# Designing a nanobody against an Acidilobus plasmid stabilization protein

An arginine on one helix of this target, a plasmid stabilization protein from Acidilobus, offered a binder both a positive charge and hydrogen-bond donors. Nearby lay hydrophobic side chains and several glutamates. No affinity was measured here: all structures and binding outcomes are computed predictions.

The target sequence, possibly one domain of the protein: MSAYKHEAVVRESFEKTFRKLEDEVKERVRKRVEELLQGQAFWKPLRGPLRGLKATRVGKWRIIFSDKKPCVIDLLYLSPRETAYERL

The starting nanobody: QVQLQESGGGLVQAGGSLRLSCAASEHLSSGWAMGWFRQAPGKEREFVAAIRWGSGRTYYADSVKGRFTISRDNAKRTQYLQMSSLKPEDTAVYYCAALFLSLNPGNLNSADYWGQGTQVTVSS

In silico complex, binder last:
């Protein structure tokens, strides 16, 4: 078991995008999610409509997540590096 | 890349028991689930059971509830399917699967890696 014991909760939009990724990109996203679960990923807080959420990058993609609940990483969106989510 | 190796299949009489094992080539984080799907000749592959690697939460197909138990041993990177009260309709090739970030581990389309399968045959 991980020392952090974080649980991943995945939203439908995240999983749908993840499943459509090319295998190489999918593996990179998996490794970044595993780093988040271990408390070892760098992230930035989001502002504006997504205030309270956090992002971490994987190439041109961003993993948008919440860690507000104890021991849970809530994976909301997997988004290109565009600013679309920042305007919501 | 996760590689999966099944073992423990074979021939057993109806009412008997069998334990399947599936070892993973890498450490599995809490983001994974592992499980079993099975396929009888001429039928589609169907879900049997799954376990969340972090929490240990289990999921079962209705057809096997109360008869099959899935468990895991993190140190050995291995999950086990204990099958009891076996019936001829349980005859199938059983496939180990590893599923990363799967909302529904019973959905075979969410499996990322598959084993080669192990035959289970239940005779009358």
């Amino acid at each position: 078991m991980s020392a952090y014991k974080h649980e991943a909760v995945v939203r439908e939009s995240f999983e749908k995008t993840f499943r459509k990724l090319e295998d190489e990109v999918k593996e990179r996203v998996r490794k970044r999610v595993e780093e988040l679960l271990q408390g070892q990923a760098f992230w930035k807080p989001l502002r504006g409509p997504l205030r309270g959420l956090k992002a971490t990058r994987v190439g041109k993609w961003r993993i948008i997540f919440s860690d507000k609940k104890p021991c849970v990483i809530d994976l909301l969106y997997l988004s290109p590096r565009e600013t679309a989510y920042e305007r919501l | 890349q996760v590689q999966l190796q099944e073992s423990g299949g074979g021939l057993v009489q109806a009412g008997g028991s069998l334990r399947l094992s599936c070892a993973a080539s890498e450490h599995l984080s809490s983001g994974w689930a592992m499980g079993w799907f099975r396929q009888a000749p001429g039928k589609e592959r169907e879900f049997v059971a799954a376990i969340r690697w972090g929490s240990g939460r289990t999921y079962y197909a209705d057809s096997v509830k109360g008869r099959f138990t899935i468990s895991r041993d993190n140190a050995k990177r291995t999950q086990y399917l204990q099958m009891s009260s076996l019936k001829p309709e349980d005859t199938a090739v059983y496939y180990c699967a590893a599923l990363f970030l799967s909302l529904n581990p019973g959905n075979l389309n969410s499996a990322d890696y598959w084993g080669q399968g192990t035959q289970v045959t239940v005779s009358s």

Numbering is sequential along each chain, not by an antibody scheme. The arginine was the target's R19. At the start it formed a salt bridge with the nanobody's D112 and hydrogen bonds with the backbone of F100, L101 and S110, all in CDR3. A script chose each round's mutations and applied them to the baseline, the best design so far.

## Round 1: S102→Q/D112→W

The S102→Q/D112→W variant was predicted to bind far worse. In CDR3, S102 had only grazed the target's E15 and R19, while D112 paired with R19. Tryptophan cannot replace that negative charge, a plausible cost, but the variant had no reliable pose and neither mutation was isolated.

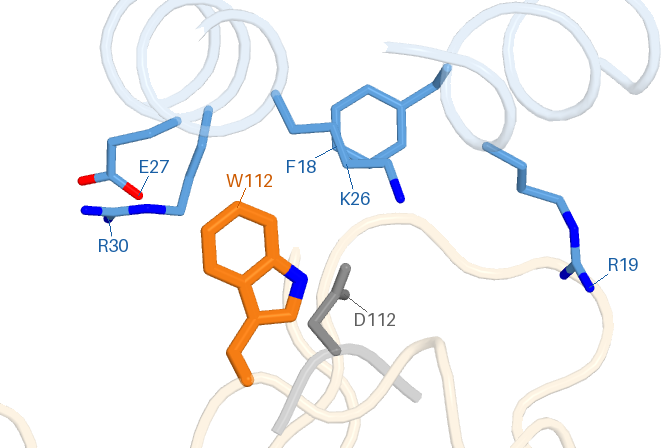
D112→W near the target's F18, R19, K26 and R30, with the old side chain gray, the new one orange and target residues blue. Only one of the repeated predictions is pictured each time, with dashes for its possible hydrogen bonds; the text goes by what most predictions agree on, which may be fewer bonds.

## Round 2: S102→T/D112→N

Engineered into the baseline, S102→T/D112→N plainly loosened predicted binding. Threonine adds only a methyl group to serine, and asparagine keeps aspartate's shape without its charge. Even so, the placement became uncertain, perhaps because the salt bridge to the target's R19 could no longer form.

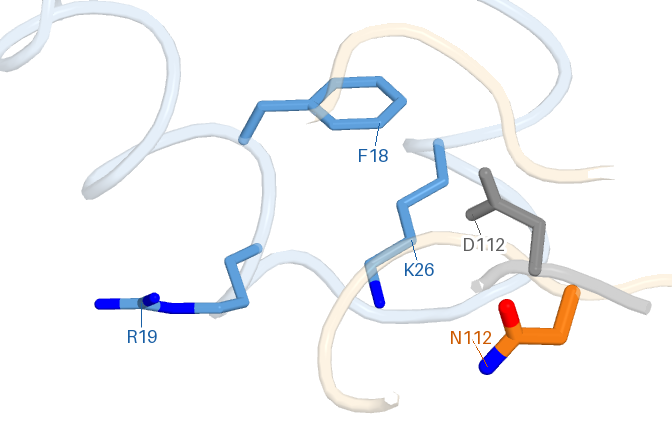
D112→N beside the target's F18, R19 and K26.

## Round 3: E26→D/S110→D

Per the model, binding after E26→D/S110→D stayed about level, and the baseline was kept. Shortening CDR1's E26 removed a faint touch on the target's R30. D110 kept the backbone hydrogen bond to R19 and added packing and a salt bridge there, but sat near the target's negative E15. The nanobody also lost L101's packing on V33 and L103's backbone bond to E15, so gains and losses may have cancelled.

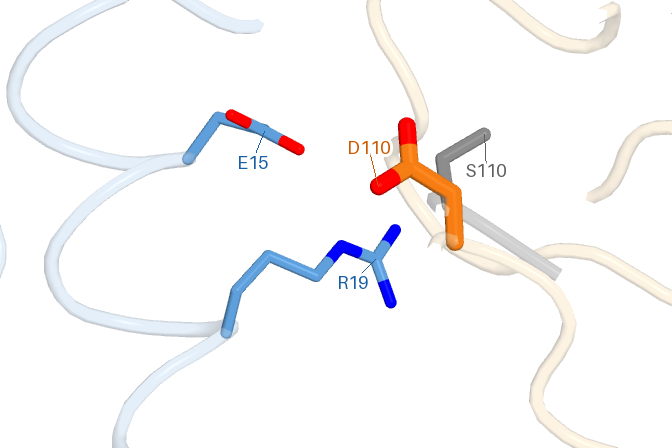
S110→D with the target's E15 and R19.

## Round 4: E26→D/G54→Y

The E26→D/G54→Y variant was expected to bind about the same and was not adopted. D26 again had no steady contact. In CDR2, where glycine had lacked a partner, tyrosine merely brushed the target's Y4. Meanwhile F100 stopped packing on the target's E34, and L101 on V33.

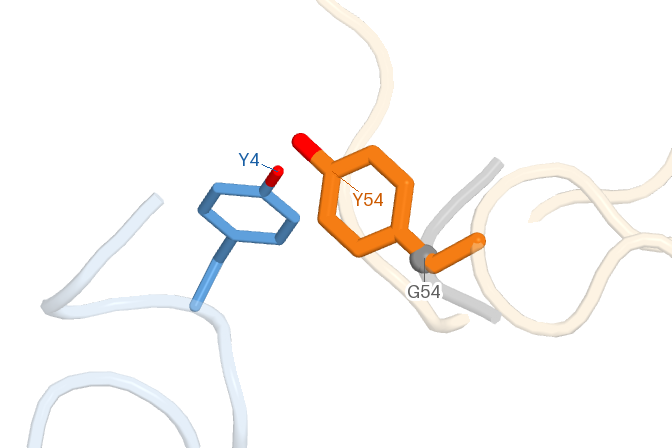
G54→Y near the target's Y4.

## Round 5: S55→R

Introduced alone, S55→R preserved predicted binding, leaving the baseline unchanged. This CDR2 serine had hardly reached the target's E7, whereas arginine packed against it and formed a salt bridge. Such pairs can yield little, possibly here because taking charges out of water and ordering a long side chain offset the attraction.

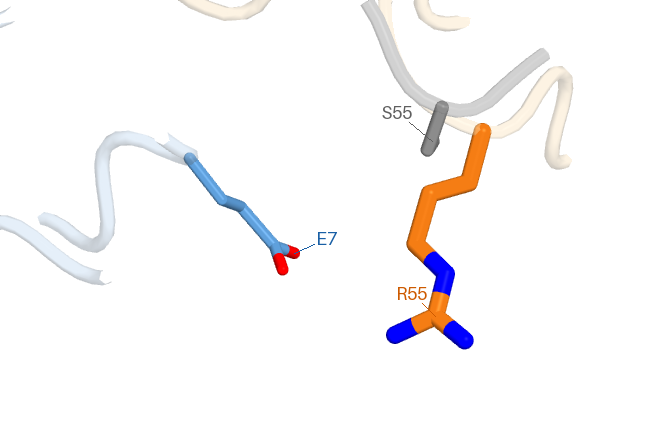
S55→R beside the target's E7.

## Round 6: W32→F/F100→H

Modelled binding after W32→F/F100→H fell steeply, with no dependable pose. CDR1's W32 had packed on the target's R30 and hydrogen-bonded to E34, a bond phenylalanine cannot make. F100 had lain against the target's F18, R30, V33 and E34, a largely nonpolar surface that histidine might suit less well. Either change could have been responsible.

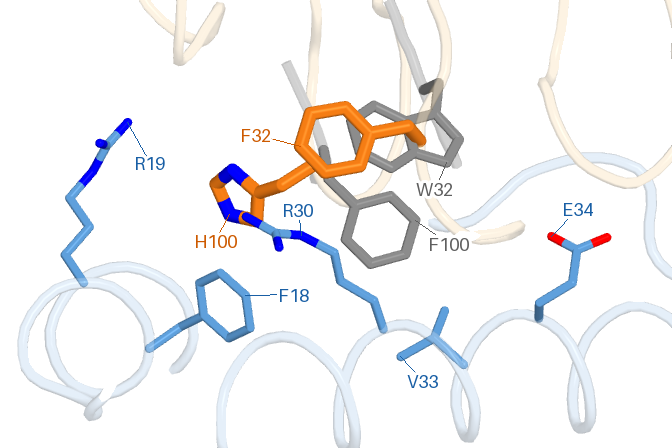
W32→F/F100→H with the target's F18, R19, R30, V33 and E34.

## Round 7: S102→G/S110→D

For the S102→G/S110→D variant, the prediction was much weaker binding. No trustworthy pose emerged to show what became of position 110's backbone bond to the target's R19. Since D110 had been tolerated in round 3, added CDR3 flexibility from glycine was a reasonable suspect, alone or in combination.

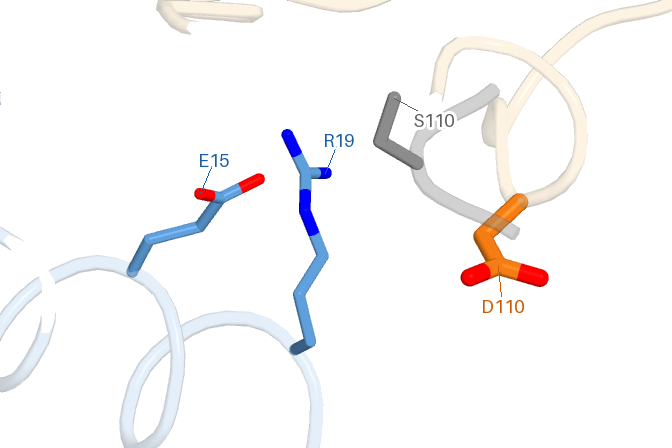
S110→D near the target's E15 and R19, with the variant laid onto the earlier design's pose.

## Round 8: W32→S/S110→D

Built into the baseline, W32→S/S110→D greatly weakened predicted binding and left the docking unresolved. Serine is too small to reproduce tryptophan's packing on the target's R30, and probably too short to reach E34. That suggested W32 mattered, although D110 may have contributed.

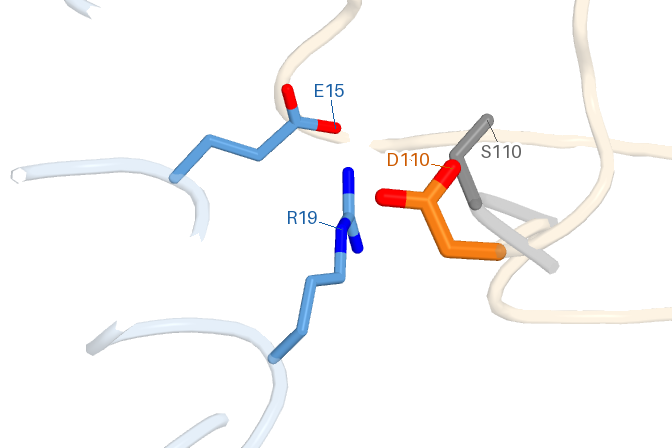
S110→D by the target's E15 and R19, with this variant overlaid on the earlier design's pose.

## Round 9: S30→G

According to the model, binding after S30→G plainly rose, and this became the baseline. The CDR1 serine had hydrogen-bonded to the backbone of the target's H6. Glycine instead made a backbone-to-backbone bond with A8, on a target strand. Having no side chain probably let the loop settle against that strand. The nanobody's S55 also gained a hydrogen bond to E7, while L103 stopped packing on E15.

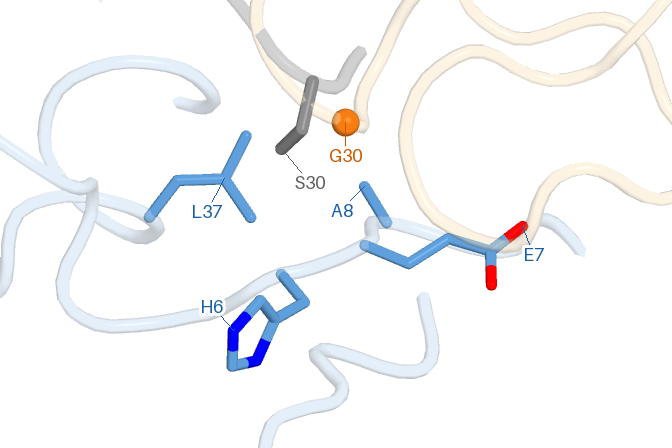
S30→G among the target's H6, E7, A8 and L37.

## Round 10: G30→M/L103→V

The G30→M/L103→V variant was predicted to bind far less well. Methionine packed on the target's K5 and H6 but gave up the A8 bond, and the hydrogen bonds from W32 to E34 and S55 to E7 vanished. V103 kept leucine's contacts with V10, E12 and E15 and added packing on E15. The losses pointed toward bulk at position 30, without proving it.

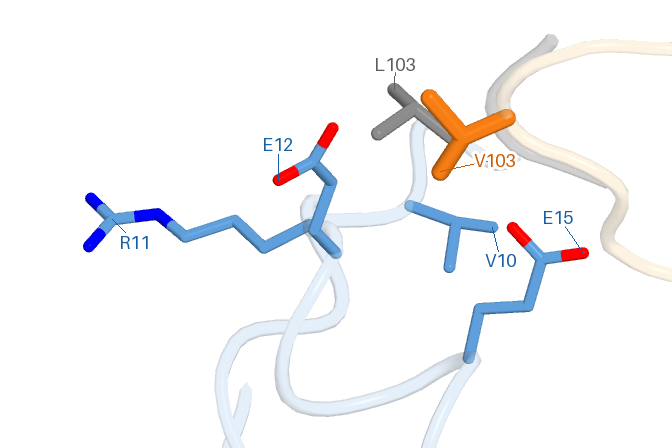
L103→V with the target's V10, R11, E12 and E15.

## Round 11: F100→Q/L101→V

Placed in the baseline, F100→Q/L101→V sharply loosened computed binding, and no convincing pose remained. F100 had covered the target's F18, R30 and V33, while L101 reached F14, V33 and L75. A polar side chain beside a shortened one probably filled this hydrophobic patch poorly.

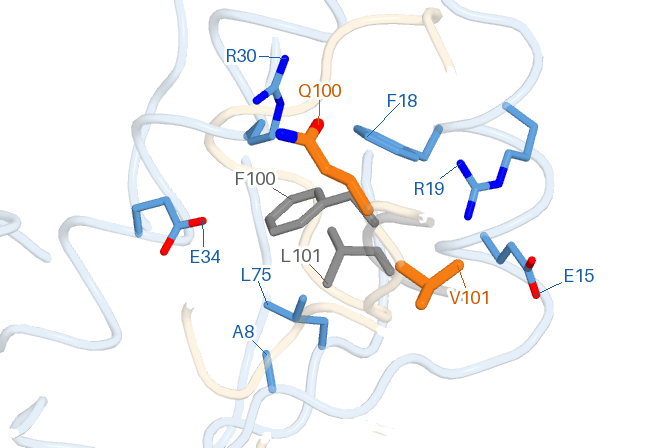
F100→Q/L101→V near the target's F18, R19, R30 and L75, with the variant laid onto the earlier design's pose.

## Round 12: F100→Y/L103→A

Predicted binding after F100→Y/L103→A moved clearly upward, and both mutations were carried forward. Tyrosine kept the packing on the target's F18 and R30 and the backbone bond to R19. It traded packing on V33 for E34 and added hydrogen bonds to E34 and the backbone of R30, as its hydroxyl allows. A103 released V10 but kept its E12 packing and backbone bond to E15.

Elsewhere, the nanobody's L101 picked up V10 and S110 bonded to E15, while W32 lost its E34 bond and L101 lost F14 and its backbone bond to R19. Tyrosine's new bonds were an attractive explanation, but neither mutation was tested alone.

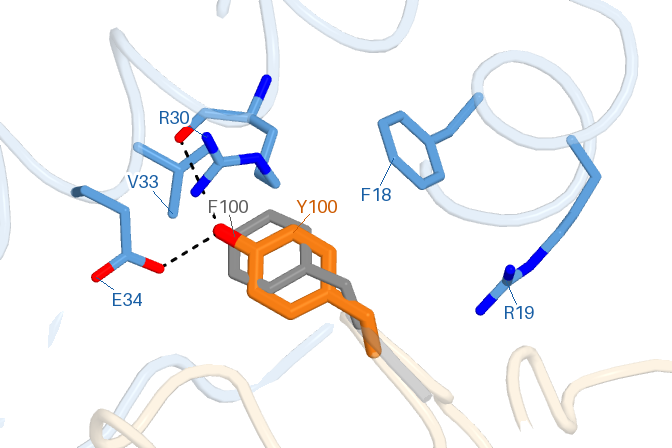
F100→Y among the target's F18, R19, R30, V33 and E34.

## Round 13: L101→A/D112→E

The L101→A/D112→E variant was expected to bind far worse. Alanine touched the target's V10, F14 and F18 and regained the backbone bond to R19, but no longer reached V33 or L75. E112 extended its salt bridges from R19 to the target's K26 and R30. Y100's bonds to R30 and E34 disappeared, as did S55's backbone bond to E7. The extra charge pairing apparently could not offset these losses.

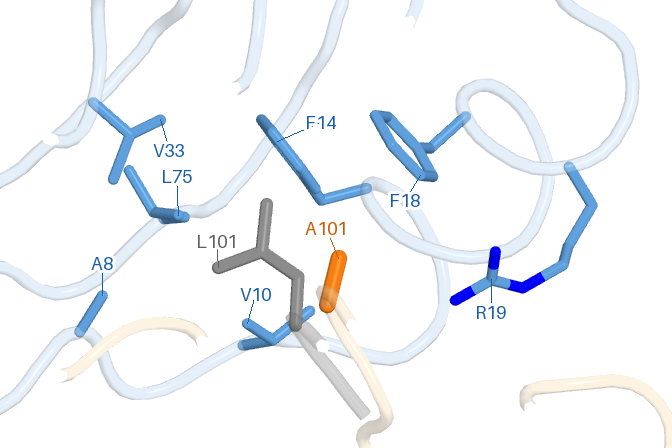
L101→A with the target's V10, F14, F18, V33 and L75.

## Round 14: Y100→W/S102→P

Engineered into the baseline, Y100→W/S102→P greatly reduced predicted binding. Tryptophan packed on the target's F18, R30 and V33 but lacked tyrosine's hydrogen bonds to R30 and E34. Proline, like serine, hardly met the target, though it restricts the backbone, and L101 lost its packing on F18. The missing hydroxyl, the constrained loop or both may have hurt.

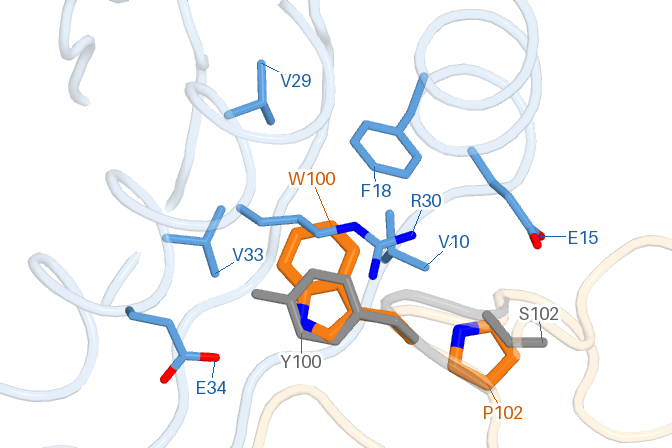
Y100→W/S102→P near the target's V10, E15, F18, R30 and E34.

## Round 15: L101→Q/D112→T

Per the model, binding after L101→Q/D112→T dropped a long way, without a credible pose. Glutamine put a polar amide where leucine had packed on the target's V10, F18, V33 and L75. Threonine removed the charge that paired with R19. Either was a plausible cause.

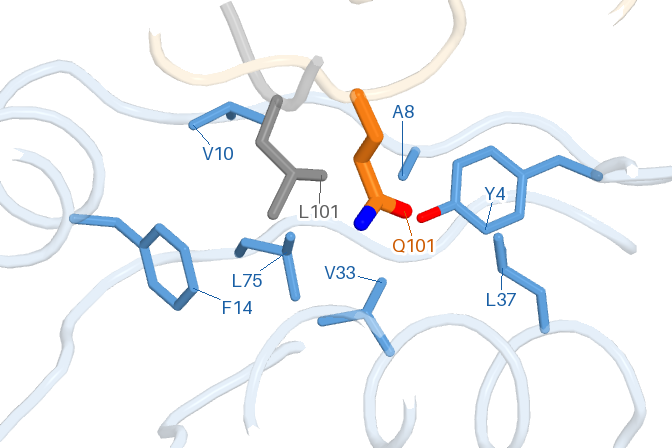
L101→Q near the target's V10, F14, V33 and L75.

## Round 16: L101→I

With L101→I alone, predicted binding was far worse. Isoleucine retained packing on the target's V10, F18, V33 and L75 and added F14, so the contacts did not explain the result. Its branch next to the backbone may have strained the fit. Matching size and hydrophobicity was not enough.

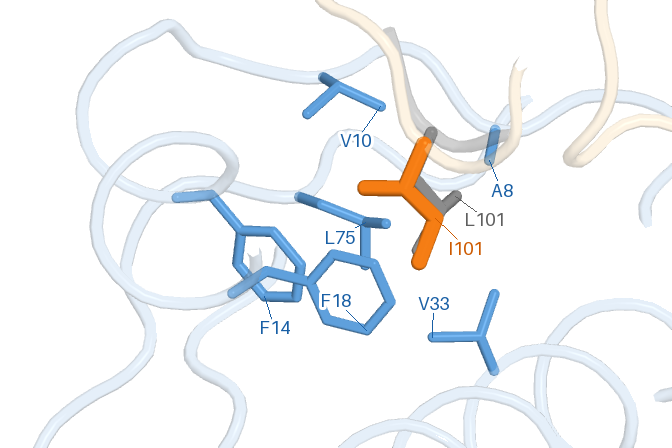
L101→I among the target's V10, F14, F18, V33 and L75.

## Round 17: G54→L/G106→S

Added to the baseline, G54→L/G106→S plainly tightened predicted binding, and both were kept. CDR2's G54 had only skimmed the target's H6 and E7, whereas leucine packed on K5, H6 and E7. Even charged residues offer nonpolar carbons to lean against. CDR3 position 106 had no steady contact before or after, making leucine the likelier contributor, though serine could have shaped the loop.

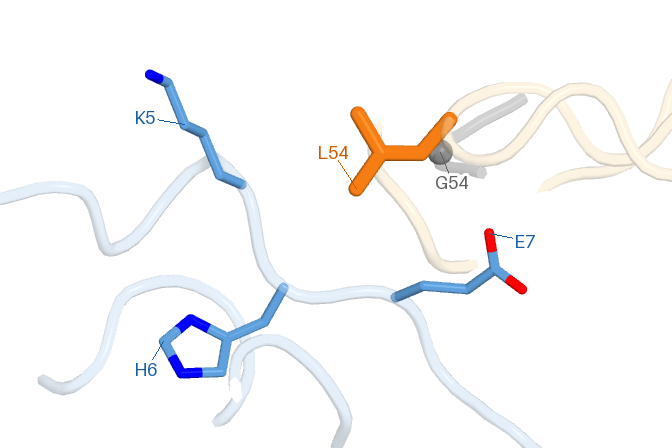
G54→L against the target's K5, H6 and E7.

## Round 18: Y100→N

Computed binding after Y100→N went sharply downward, and the pose became unreliable. Asparagine can hydrogen-bond, but it lacks the ring that packed on the target's F18 and R30, and probably the reach to bond with E34. This lone mutation showed how much the prediction depended on position 100.

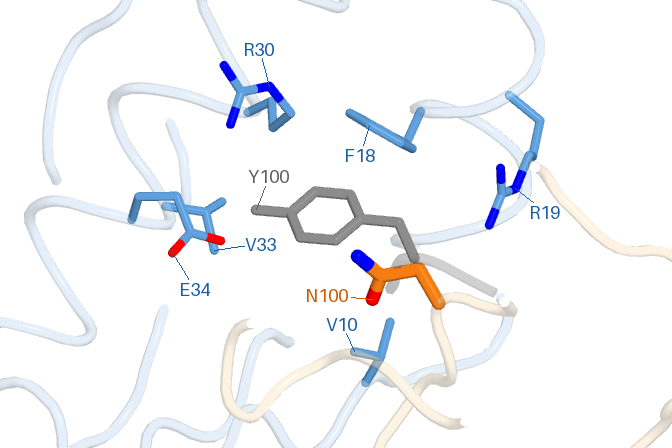
Y100→N near the target's F18, R19, R30 and E34, with the variant laid onto the earlier design's pose.

## Round 19: S110→D

The S110→D variant was predicted to bind much worse. Aspartate kept the backbone bond to the target's R19 but replaced serine's hydrogen bond to E15 with a like-charge encounter, while D112 gained a salt bridge to R30. In round 3 there had been no such serine bond to lose, and D110 had formed a salt bridge with R19, absent here. That may explain the different outcomes.

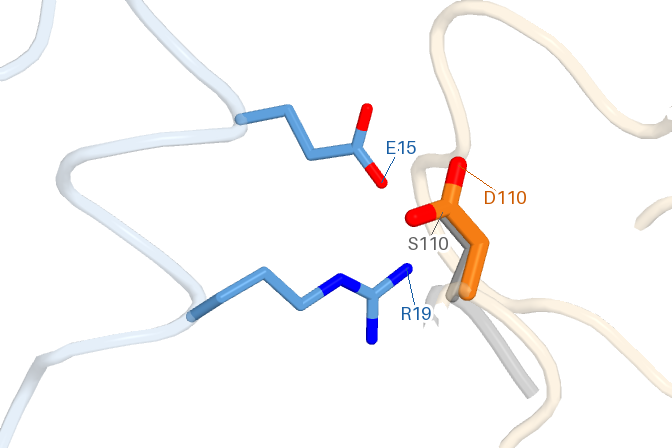
S110→D alongside the target's E15 and R19.

## The final design

The best design came from round 17 and carried S30→G/G54→L/F100→Y/L103→A/G106→S. It was predicted to bind far better than the start, with a confidently modelled interface.

Its sequence: QVQLQESGGGLVQAGGSLRLSCAASEHLSGGWAMGWFRQAPGKEREFVAAIRWLSGRTYYADSVKGRFTISRDNAKRTQYLQMSSLKPEDTAVYYCAALYLSANPSNLNSADYWGQGTQVTVSS

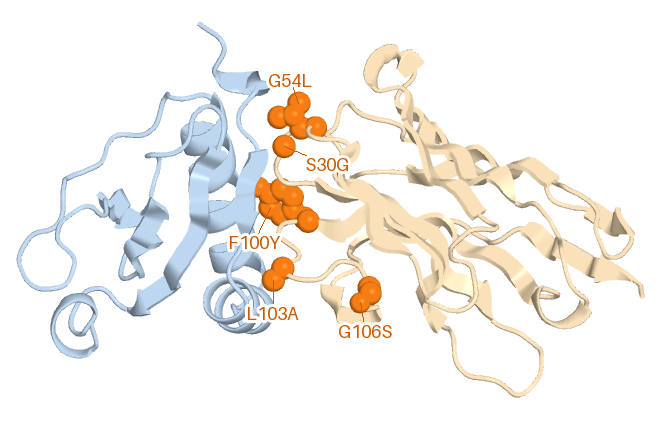
The final complex, with the target pale blue, the nanobody pale orange and side chains that differ from the start as orange spheres.

## What this target wants from a binder

The predictions favored a hydrophobic CDR3 center with well-placed polar partners. Tyrosine at 100 packed on the target's F18 and R30 while hydrogen-bonding to E34 and R30's backbone. Leucine at 101 fitted against V10, F18, V33 and L75. Aspartate at 112 paired with R19, serine at 110 bonded to E15 and R19, and alanine sufficed at 103.

Toward the target's N-terminus, they favored glycine at 30 for backbone pairing with A8, leucine at 54 against K5, H6 and E7, and serine at 55 bonding to E7. The nanobody's S29 bonded to E34.

They disfavored asparagine at 100, isoleucine at 101 and, in the final setting, aspartate at 110 beside the target's E15. Paired mutations also cautioned, less conclusively, against bulk at 30, losing the charge at 112, or replacing W32 or S102. Extra salt bridges alone were no assurance of better predicted binding.